Swaps in a minibinder against a phosphoesterase

The target is a phosphoesterase, or possibly one domain of it: MKYLVLSDSHQDRQIVVDVFKQWKDKVDYVIHCGDSELSSDDELWKEIHVVAGNCDYDNGYEDVKIITTPEDKILVTHGHLYGVRMGLQKLAYLAEQSHADIILFGHTHLIGCEVVNHRLYLNPGSILLPRGPIQHRSFAIIESTPTHWKIQYYNRANQPIADLAFEFEK

The starting binder, a 74-residue minibinder: MSEKEKIEERVAEEAYAYYMDIKQGRVGFFNEAGVTEEDIDKAPEILKEKGKEVDEELLKALKLLKDYVKWINQ

A model of the two together, with the target as the first chain:
Amino acid sequence: MKYLVLSDSHQDRQIVVDVFKQWKDKVDYVIHCGDSELSSDDELWKEIHVVAGNCDYDNGYEDVKIITTPEDKILVTHGHLYGVRMGLQKLAYLAEQSHADIILFGHTHLIGCEVVNHRLYLNPGSILLPRGPIQHRSFAIIESTPTHWKIQYYNRANQPIADLAFEFEK
Amino acid sequence: MSEKEKIEERVAEEAYAYYMDIKQGRVGFFNEAGVTEEDIDKAPEILKEKGKEVDEELLKALKLLKDYVKWINQ
């Protein structure tokens, strides 16, 4: 299974379109972790799983999505309702209650991926406005097998970022 | 040690750990609870006092963390 994850695009509809067009036939799911600032009725969301961020005032968005695949149970939320700037404890409680294997979030604009208690936590960073020591406008692709998660971060030109490739055993 | 000094020491240690993880090829998550720009500014001196190597790469990472803290407090 392959999951493309992007977040915090902040009105840049065209980059969401361009990334989707490039990868739609190469991945199984495309997921946006919020702060798109687009309408919840946007046609993009017919083919892209999206959640509300703190900048999305449209009532048509969900705050949390659960996606069940053959390999993983994926929890998607922006993170602003779960204090992700203060640590991952609230997200961890939500993940336990949901029996999630993968937790995808945004909000901080900080790239990060880590396995804690057999759960993958991933922030793809911001595709538009990166923050912190890793200054890439990025998205991520997770390749999930029965035994492993492989993560590669990409730039807006759809090129792999060499130093941002990770592999974890389940 | 004062309460302010305890916070400054914790922030310096957490920023250092975050930087060291990145340098070792792991990209975790930064805890910004109660962190100020002043706390980041004091981190290089505190880390030197604790015997940590403070090179230009670490100072650049701290500046980018300071910019992040500034952004979230706007």
């Amino acid at each position: 299974m392959k999951y493309l994850v992007l977040s915090d695009s902040h009105q840049d509809r065209q980059i969401v379109v361009d990334v989707f067009k490039q990868w739609k036939d190469k991945v199984d799911y495309v997921i946006h972790c919020g702060d798109s600032e687009l309408s919840s009725d946007d046609e993009l969301w017919k083919e892209i799983h999206v959640v509300a961020g703190n900048c999305d005032y449209d009532n048509g968005y969900e705050d949390v999505k659960i996606i069940t695949t053959p390999e993983d149970k994926i929890l998607v939320t922006h993170g602003h309702l779960y204090g992700v700037r203060m640590g991952l404890q609230k997200l961890a409680y939500l993940a336990e209650q949901s029996h999630a294997d993968i937790i995808l979030f945004g909000h901080t604009h900080l790239i990060g991926c880590e396995v804690v208690n057999h759960r993958l936590y991933l922030n793809p960073g911001s595709i538009l406005l990166p923050r912190g020591p890793i200054q890439h406008r990025s998205f991520a692709i997770i390749e999930s097998t029965p035994t492993h998660w492989k993560i590669q971060y990409y730039n807006r030109a759809n090129q792999p970022i060499a130093d941002l490739a990770f592999e974890f055993e389940k | 040690m004062s309460e302010k000094e305890k916070i400054e020491e914790r922030v310096a240690e957490e920023a250092y750990a975050y930087y060291m993880d990145i340098k070792q090829g792991r990209v975790g998550f930064f805890n910004e609870a109660g962190v100020t720009e002043e706390d980041i500014d004091k981190a290089p001196e505190i880390l030197k006092e604790k015997g940590k190597e403070v090179d230009e790469e670490l100072l650049k990472a701290l500046k980018l963390l300071k910019d992040y803290v500034k952004w979230i407090n706007q």

None of these binders has been made or tested, so all structures and binding effects are predictions.

The first mutant is Ile72Val, in the binder's third helix, where isoleucine rests against the target's Arg85. It is predicted to bind better than the starting design and becomes the template. Valine keeps the same contact with one carbon less. It may fit more comfortably beside the arginine, but the contacts do not explain the gain.

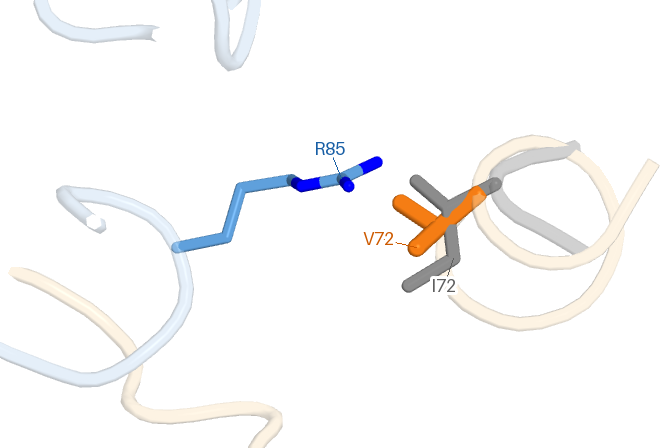
Ile72Val beside the target's Arg85, with the old side chain in gray, the new one in orange and target residues in blue. These views use one predicted model apiece and draw its polar contacts as dashes; only those that persist from model to model count as bonds in the text.

Phe29Leu changes a binder loop residue whose ring nestles among the target's Leu88, Phe105, Gly112, Cys113, Glu114 and Tyr121. The mutant underperforms the template badly in silico and is dropped. No reliable bound arrangement emerges. Leucine is hydrophobic too, so this pocket probably needs the size and flat shape of the phenyl ring.

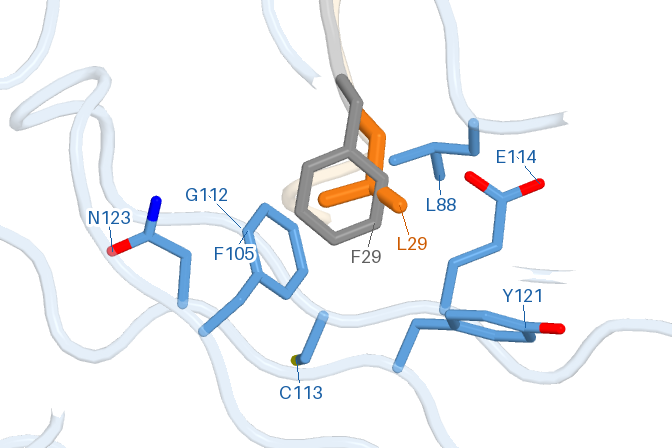
Phe29Leu with the target's Leu88, Phe105, Cys113 and Tyr121.

Asn31Tyr and Tyr68Ile come together. The loop asparagine touches the target's Met86, while the third-helix tyrosine lies against its Thr108, Leu110 and Arg131. Predicted binding is far worse, and the template stays. The binder's placement becomes uncertain. Either added bulk in the loop or the loss of the long aromatic side chain at 68 could be responsible.

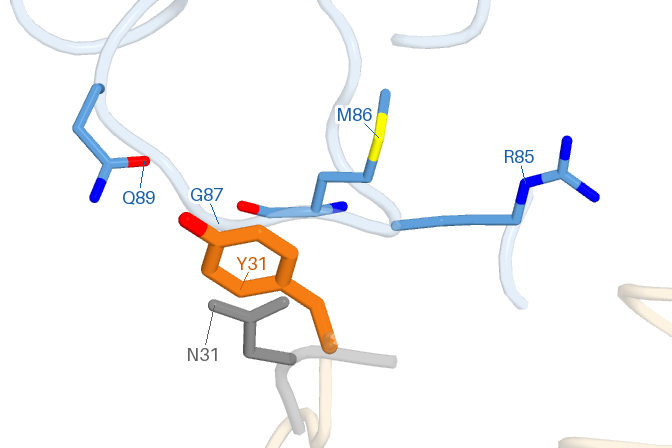
Asn31Tyr, overlaid on the template's pose, near the target's Arg85, Met86 and Gly87.

Val27Gln replaces a loop valine that meets the target's Ile111, Gly112, Ile134 and Phe166 and forms a backbone hydrogen bond with its Cys113. This mutant is predicted to bind much worse and is set aside. It has no dependable docked position, plausibly because a longer, polar side chain suits this hydrophobic patch poorly.

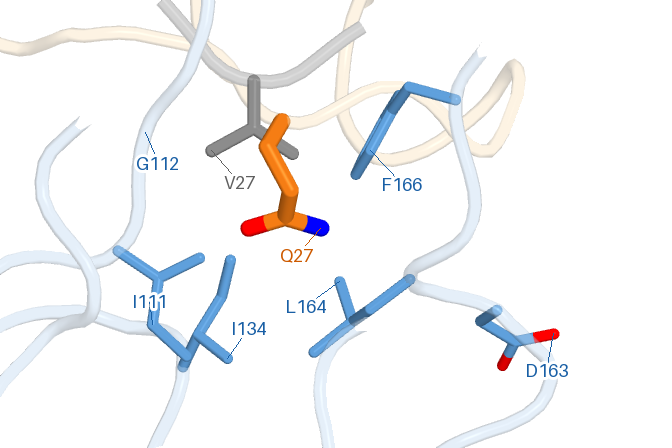
Val27Gln among the target's Ile111, Gly112, Ile134 and Phe166.

In Leu65Tyr, the residue replaced is a third-helix leucine that leans on the target's Pro133. The mutant underperforms by a wide margin in silico and is not kept. Tyrosine makes no lasting contact with the target, and the binder's Ile22 and Val27 lose hold of target Pro133 and Ile111, respectively. The larger ring may disturb how the binder's helices sit together.

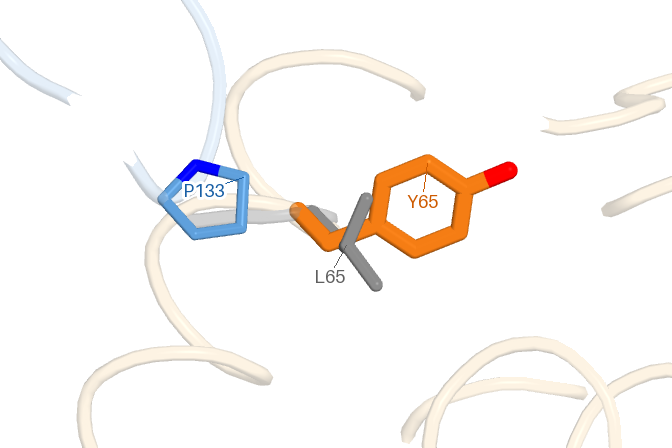
Leu65Tyr beside the target's Pro133.

The next mutant pairs Glu32Asp with Tyr68Gln. The loop glutamate holds the target's Arg85 through a salt bridge and a backbone hydrogen bond, and Tyr68 covers target Thr108, Leu110 and Arg131. The pair is predicted to bind far worse and is discarded. The complex cannot be modelled with confidence. Aspartate keeps the charge while glutamine gives up the ring, which makes position 68 the likelier cause, though neither swap is isolated.

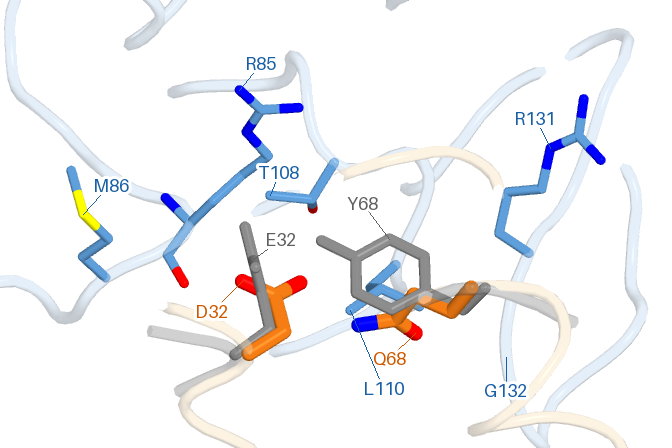
Tyr68Gln and Glu32Asp, overlaid on the template's pose, with the target's Arg85, Thr108, Leu110 and Arg131.

Phe29Trp is combined with Leu64Phe. The binder's Phe29 fills the pocket by the target's Phe105, and its Leu64, in the third helix, touches target Gly132, Pro133 and Gln135. In silico the mutant underperforms heavily, leaving the template unchanged. No convincing binding mode is found. Tryptophan may be too large for the pocket, but the added ring at 64 could also contribute.

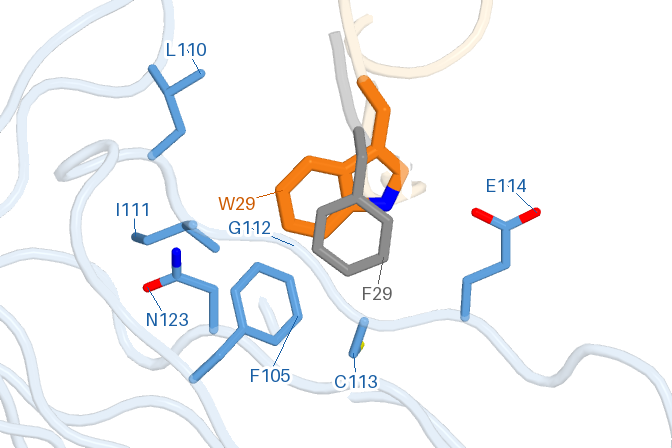
Phe29Trp, overlaid on the template's pose, with the target's Phe105, Gly112, Cys113 and Glu114.

Tyr18His and Ala61Lys change residues in the binder's first and third helices that both touch the target's Pro133. This mutant is predicted to bind much worse and is not carried forward. Lysine still reaches the proline, but histidine has no stable target contact. The binder's Val27 also leaves target Ile111, and its Leu64 leaves target Gly132. Either swap may leave the proline's surroundings too polar.

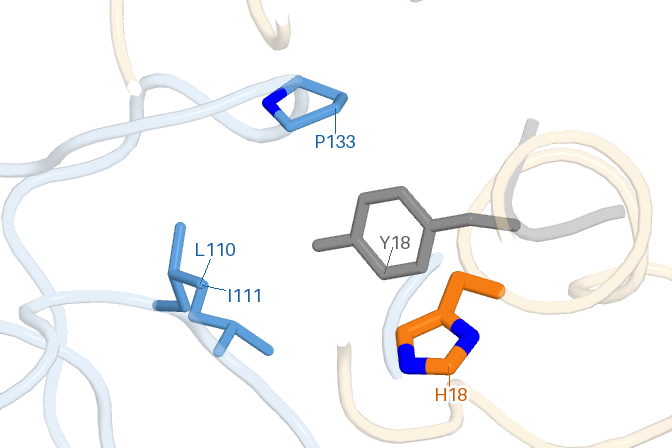
Tyr18His near the target's Leu110, Ile111 and Pro133.

Ala61Lys returns alongside Leu64Met. The alanine touches the target's Pro133, and the leucine spans its Gly132, Pro133 and Gln135. The mutant strongly underperforms in silico, so the template stands. Methionine keeps leucine's contacts and lysine adds a hydrogen bond to the proline's backbone, yet the binder's Ile22 and Leu65 both lose the proline. The new bond may come at the expense of hydrophobic packing, although lysine is not tested alone.

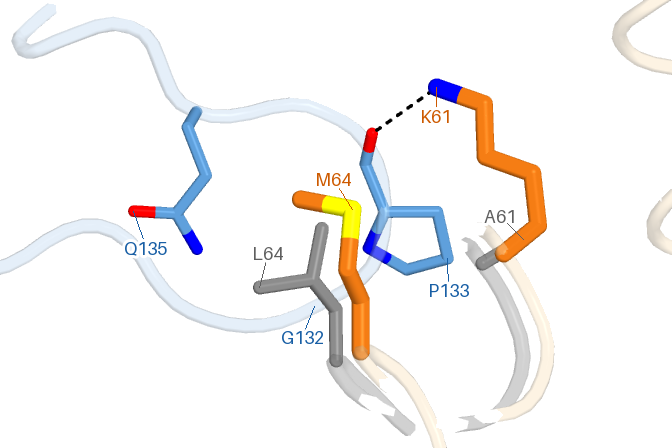
Leu64Met and Ala61Lys with the target's Gly132, Pro133 and Gln135.

Ala61Phe puts an aromatic ring where only a methyl group meets the target's Pro133. The mutant is predicted to bind better and takes over as the template, with Val72 retained. Phenylalanine lies against the proline, while the binder's Ile22 loses target Pro133 and Ile134 and its Leu64 loses target Gly132. Aromatic faces pack well on proline rings, which may outweigh those losses.

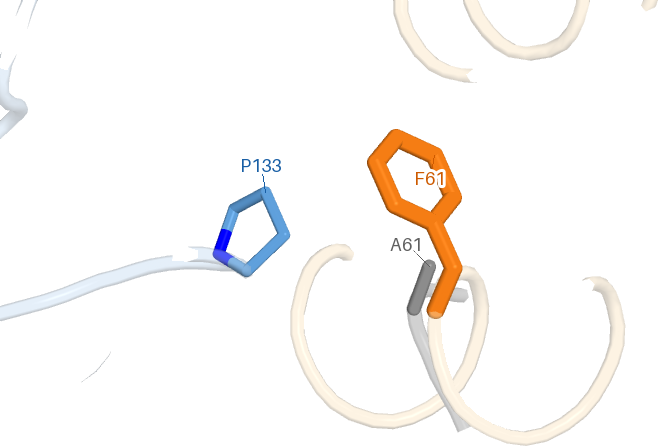
Ala61Phe beside the target's Pro133.

Gly28Pro is tried with Asp39Ser. The loop glycine only grazes the target's Ile111, Gly112 and Glu114, and the aspartate, in the second helix, makes no consistent target contact. The mutant outperforms the template in silico, and both swaps are carried forward. Neither new residue adds a contact. Elsewhere, the binder's Ile22 regains target Ile134, Val27 shifts from that residue toward target Gly112 and Cys113, and Ala33 leaves target Met86. Proline may stiffen the loop in a useful shape, but the two swaps cannot be credited separately.

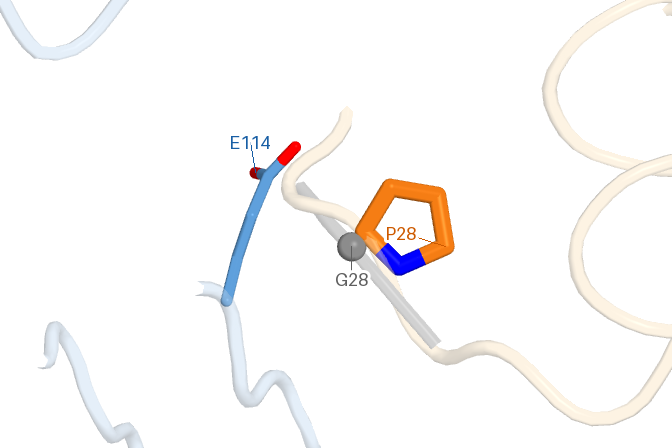
Gly28Pro near the target's Glu114.

Val27Ala and Glu32Asp shorten two loop residues. The valine touches the target's Ile111, Gly112, Cys113 and Phe166, and the glutamate pairs with its Arg85. Predicted binding is about the same, and the template is retained. Alanine keeps target Gly112, Phe166 and the backbone bond to Cys113, while aspartate preserves the salt bridge and its own backbone bond. The loop gains hydrogen bonds to target Glu114 and Met86, but the binder's Tyr68 loses its hydrogen bond to target Arg85 and its contact with Arg131. These changes may offset each other.

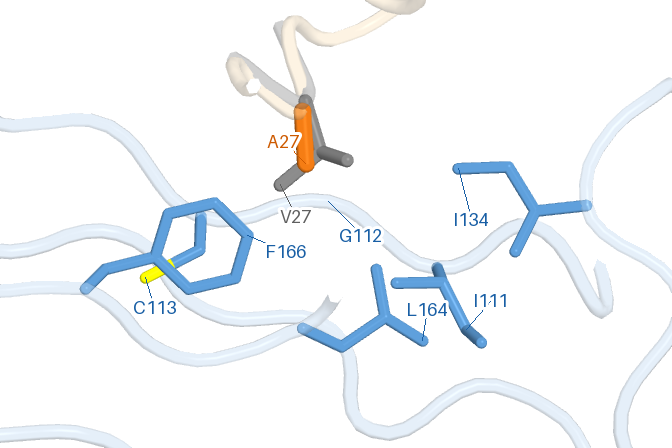
Val27Ala with the target's Ile111, Gly112, Cys113 and Phe166.

Leu64Asp introduces a charge where the binder's leucine now touches only the target's Pro133. The mutant performs on a par with the template in silico and is not adopted. Aspartate keeps that contact, suggesting a position at the rim of the interface where a charge can stay in contact with water.

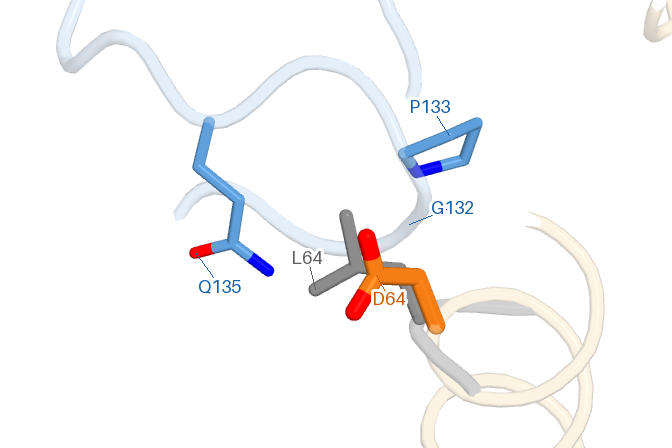
Leu64Asp with the target's Gly132, Pro133 and Gln135.

Tyr18Asn replaces the first-helix ring that rests on the target's Pro133. Binding is predicted to be far worse, and the swap is rejected. Asparagine does not stay in touch with the target, and the binder's Val27 loses target Ile111, although Phe29 picks up target Asn123. A short amide probably cannot replace the ring's cover over the proline.

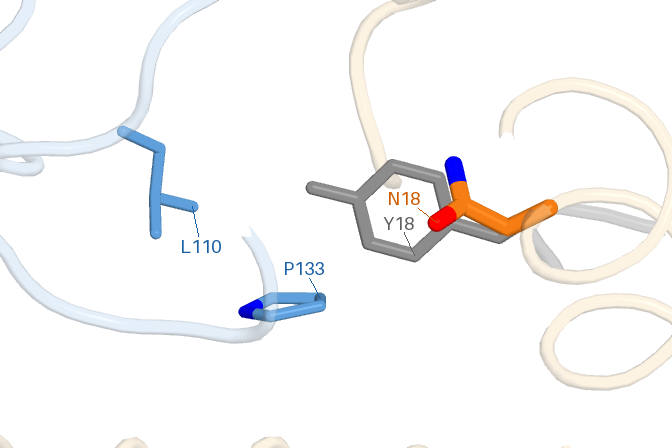
Tyr18Asn near the target's Leu110 and Pro133.

Leu64Ile exchanges the leucine beside the target's Pro133 for its isomer. There is little change in predicted binding, so the template keeps leucine. Isoleucine also reaches target Gly132, and the binder's Phe29 and Tyr68 gain hydrogen bonds to target Glu114 and Thr108, while its Ile22 loses target Ile134. As with aspartate, the position appears permissive.

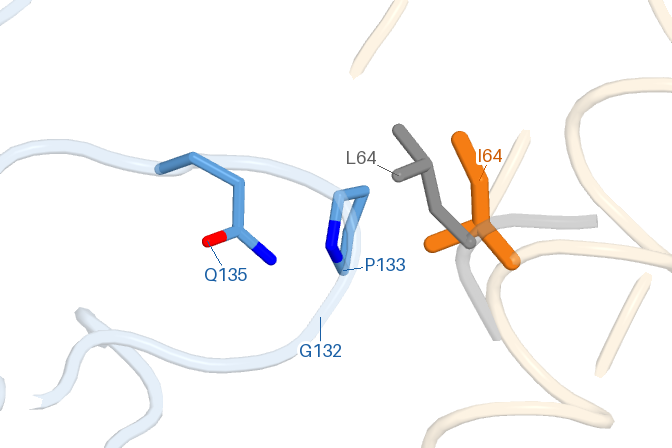
Leu64Ile with the target's Gly132, Pro133 and Gln135.

Asn31Gln lengthens the loop amide that touches the target's Met86. The mutant roughly matches the template in silico and is left aside. Glutamine makes the same contact, so the extra methylene seems to be accommodated without adding anything.

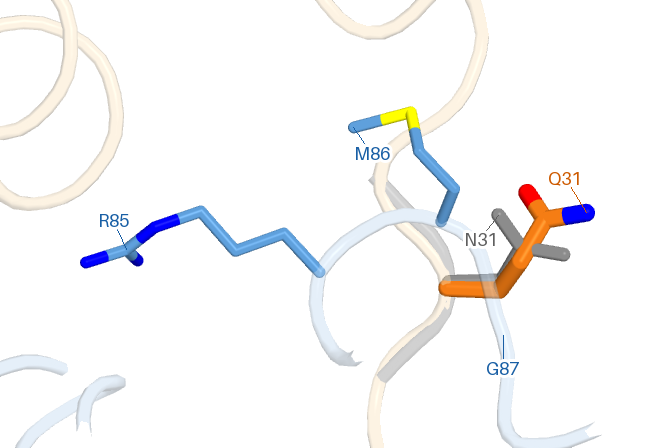
Asn31Gln near the target's Arg85, Met86 and Gly87.

Phe29Glu places an acid in the pocket formed by the target's Leu88, Phe105, Gly112, Cys113, Glu114, Tyr121 and Leu122. It is predicted to bind much worse and is dropped. The binder has no trustworthy position on the target. Losing the ring and burying a charge among hydrophobic residues, near the target's own Glu114, are both likely to be costly.

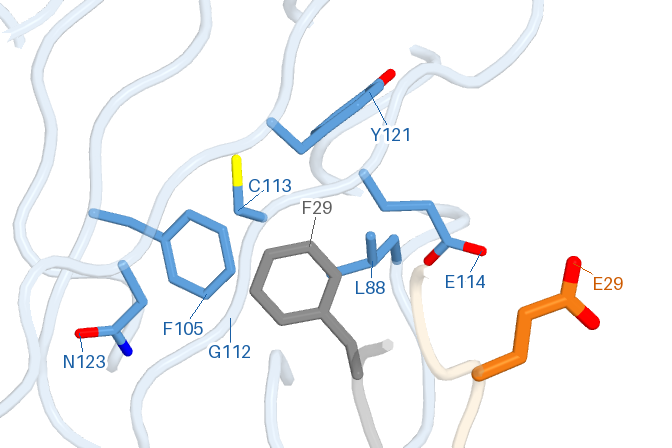
Phe29Glu, overlaid on the template's pose, with the target's Leu88, Phe105, Glu114 and Tyr121.

Tyr18Ser puts a small hydroxyl side chain in place of the tyrosine on the target's Pro133. In silico it underperforms severely, and the template keeps tyrosine. The bound arrangement becomes uncertain. Together with the asparagine result, this suggests that the large ring matters more than the ability to hydrogen-bond.

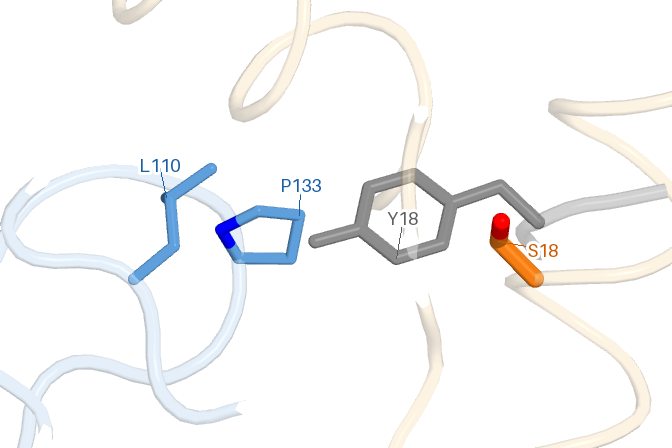
Tyr18Ser near the target's Leu110 and Pro133.

The best design carries Gly28Pro, Asp39Ser, Ala61Phe and Ile72Val. It is predicted to bind far better than the starting design, with a confidently modelled interface.

Its sequence: MSEKEKIEERVAEEAYAYYMDIKQGRVPFFNEAGVTEESIDKAPEILKEKGKEVDEELLKFLKLLKDYVKWVNQ

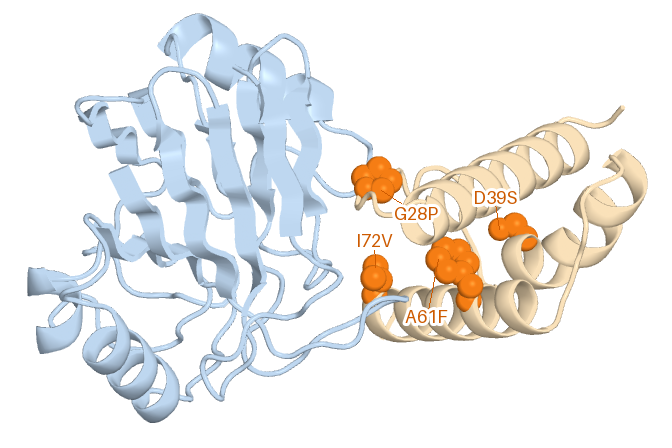
The final complex, with the target in pale blue, the binder in pale orange and the side chains that differ from the start as orange spheres.

The predictions favor a binder that holds the target's Phe105 pocket with phenylalanine at 29 and surrounds its Pro133 with Tyr18, Leu65 and Phe61. In the loop they favor a small nonpolar residue at 27 and an acid at 32, whose backbones bond to target Cys113 and Arg85. On the third helix, Val72 is preferred to isoleucine beside target Arg85, and Tyr68 seems worth keeping against target Leu110 and Arg131, though it is only ever changed in pairs. Pro28 and Ser39 are favored together. Position 64 accepts aspartate or isoleucine, and 31 accepts glutamine.

The predictions disfavor leucine or glutamate at 29, small polar residues at 18, glutamine at 27 and tyrosine at 65. Tryptophan at 29, histidine at 18, tyrosine at 31 and lysine at 61 are also suspect, but appear only alongside other swaps.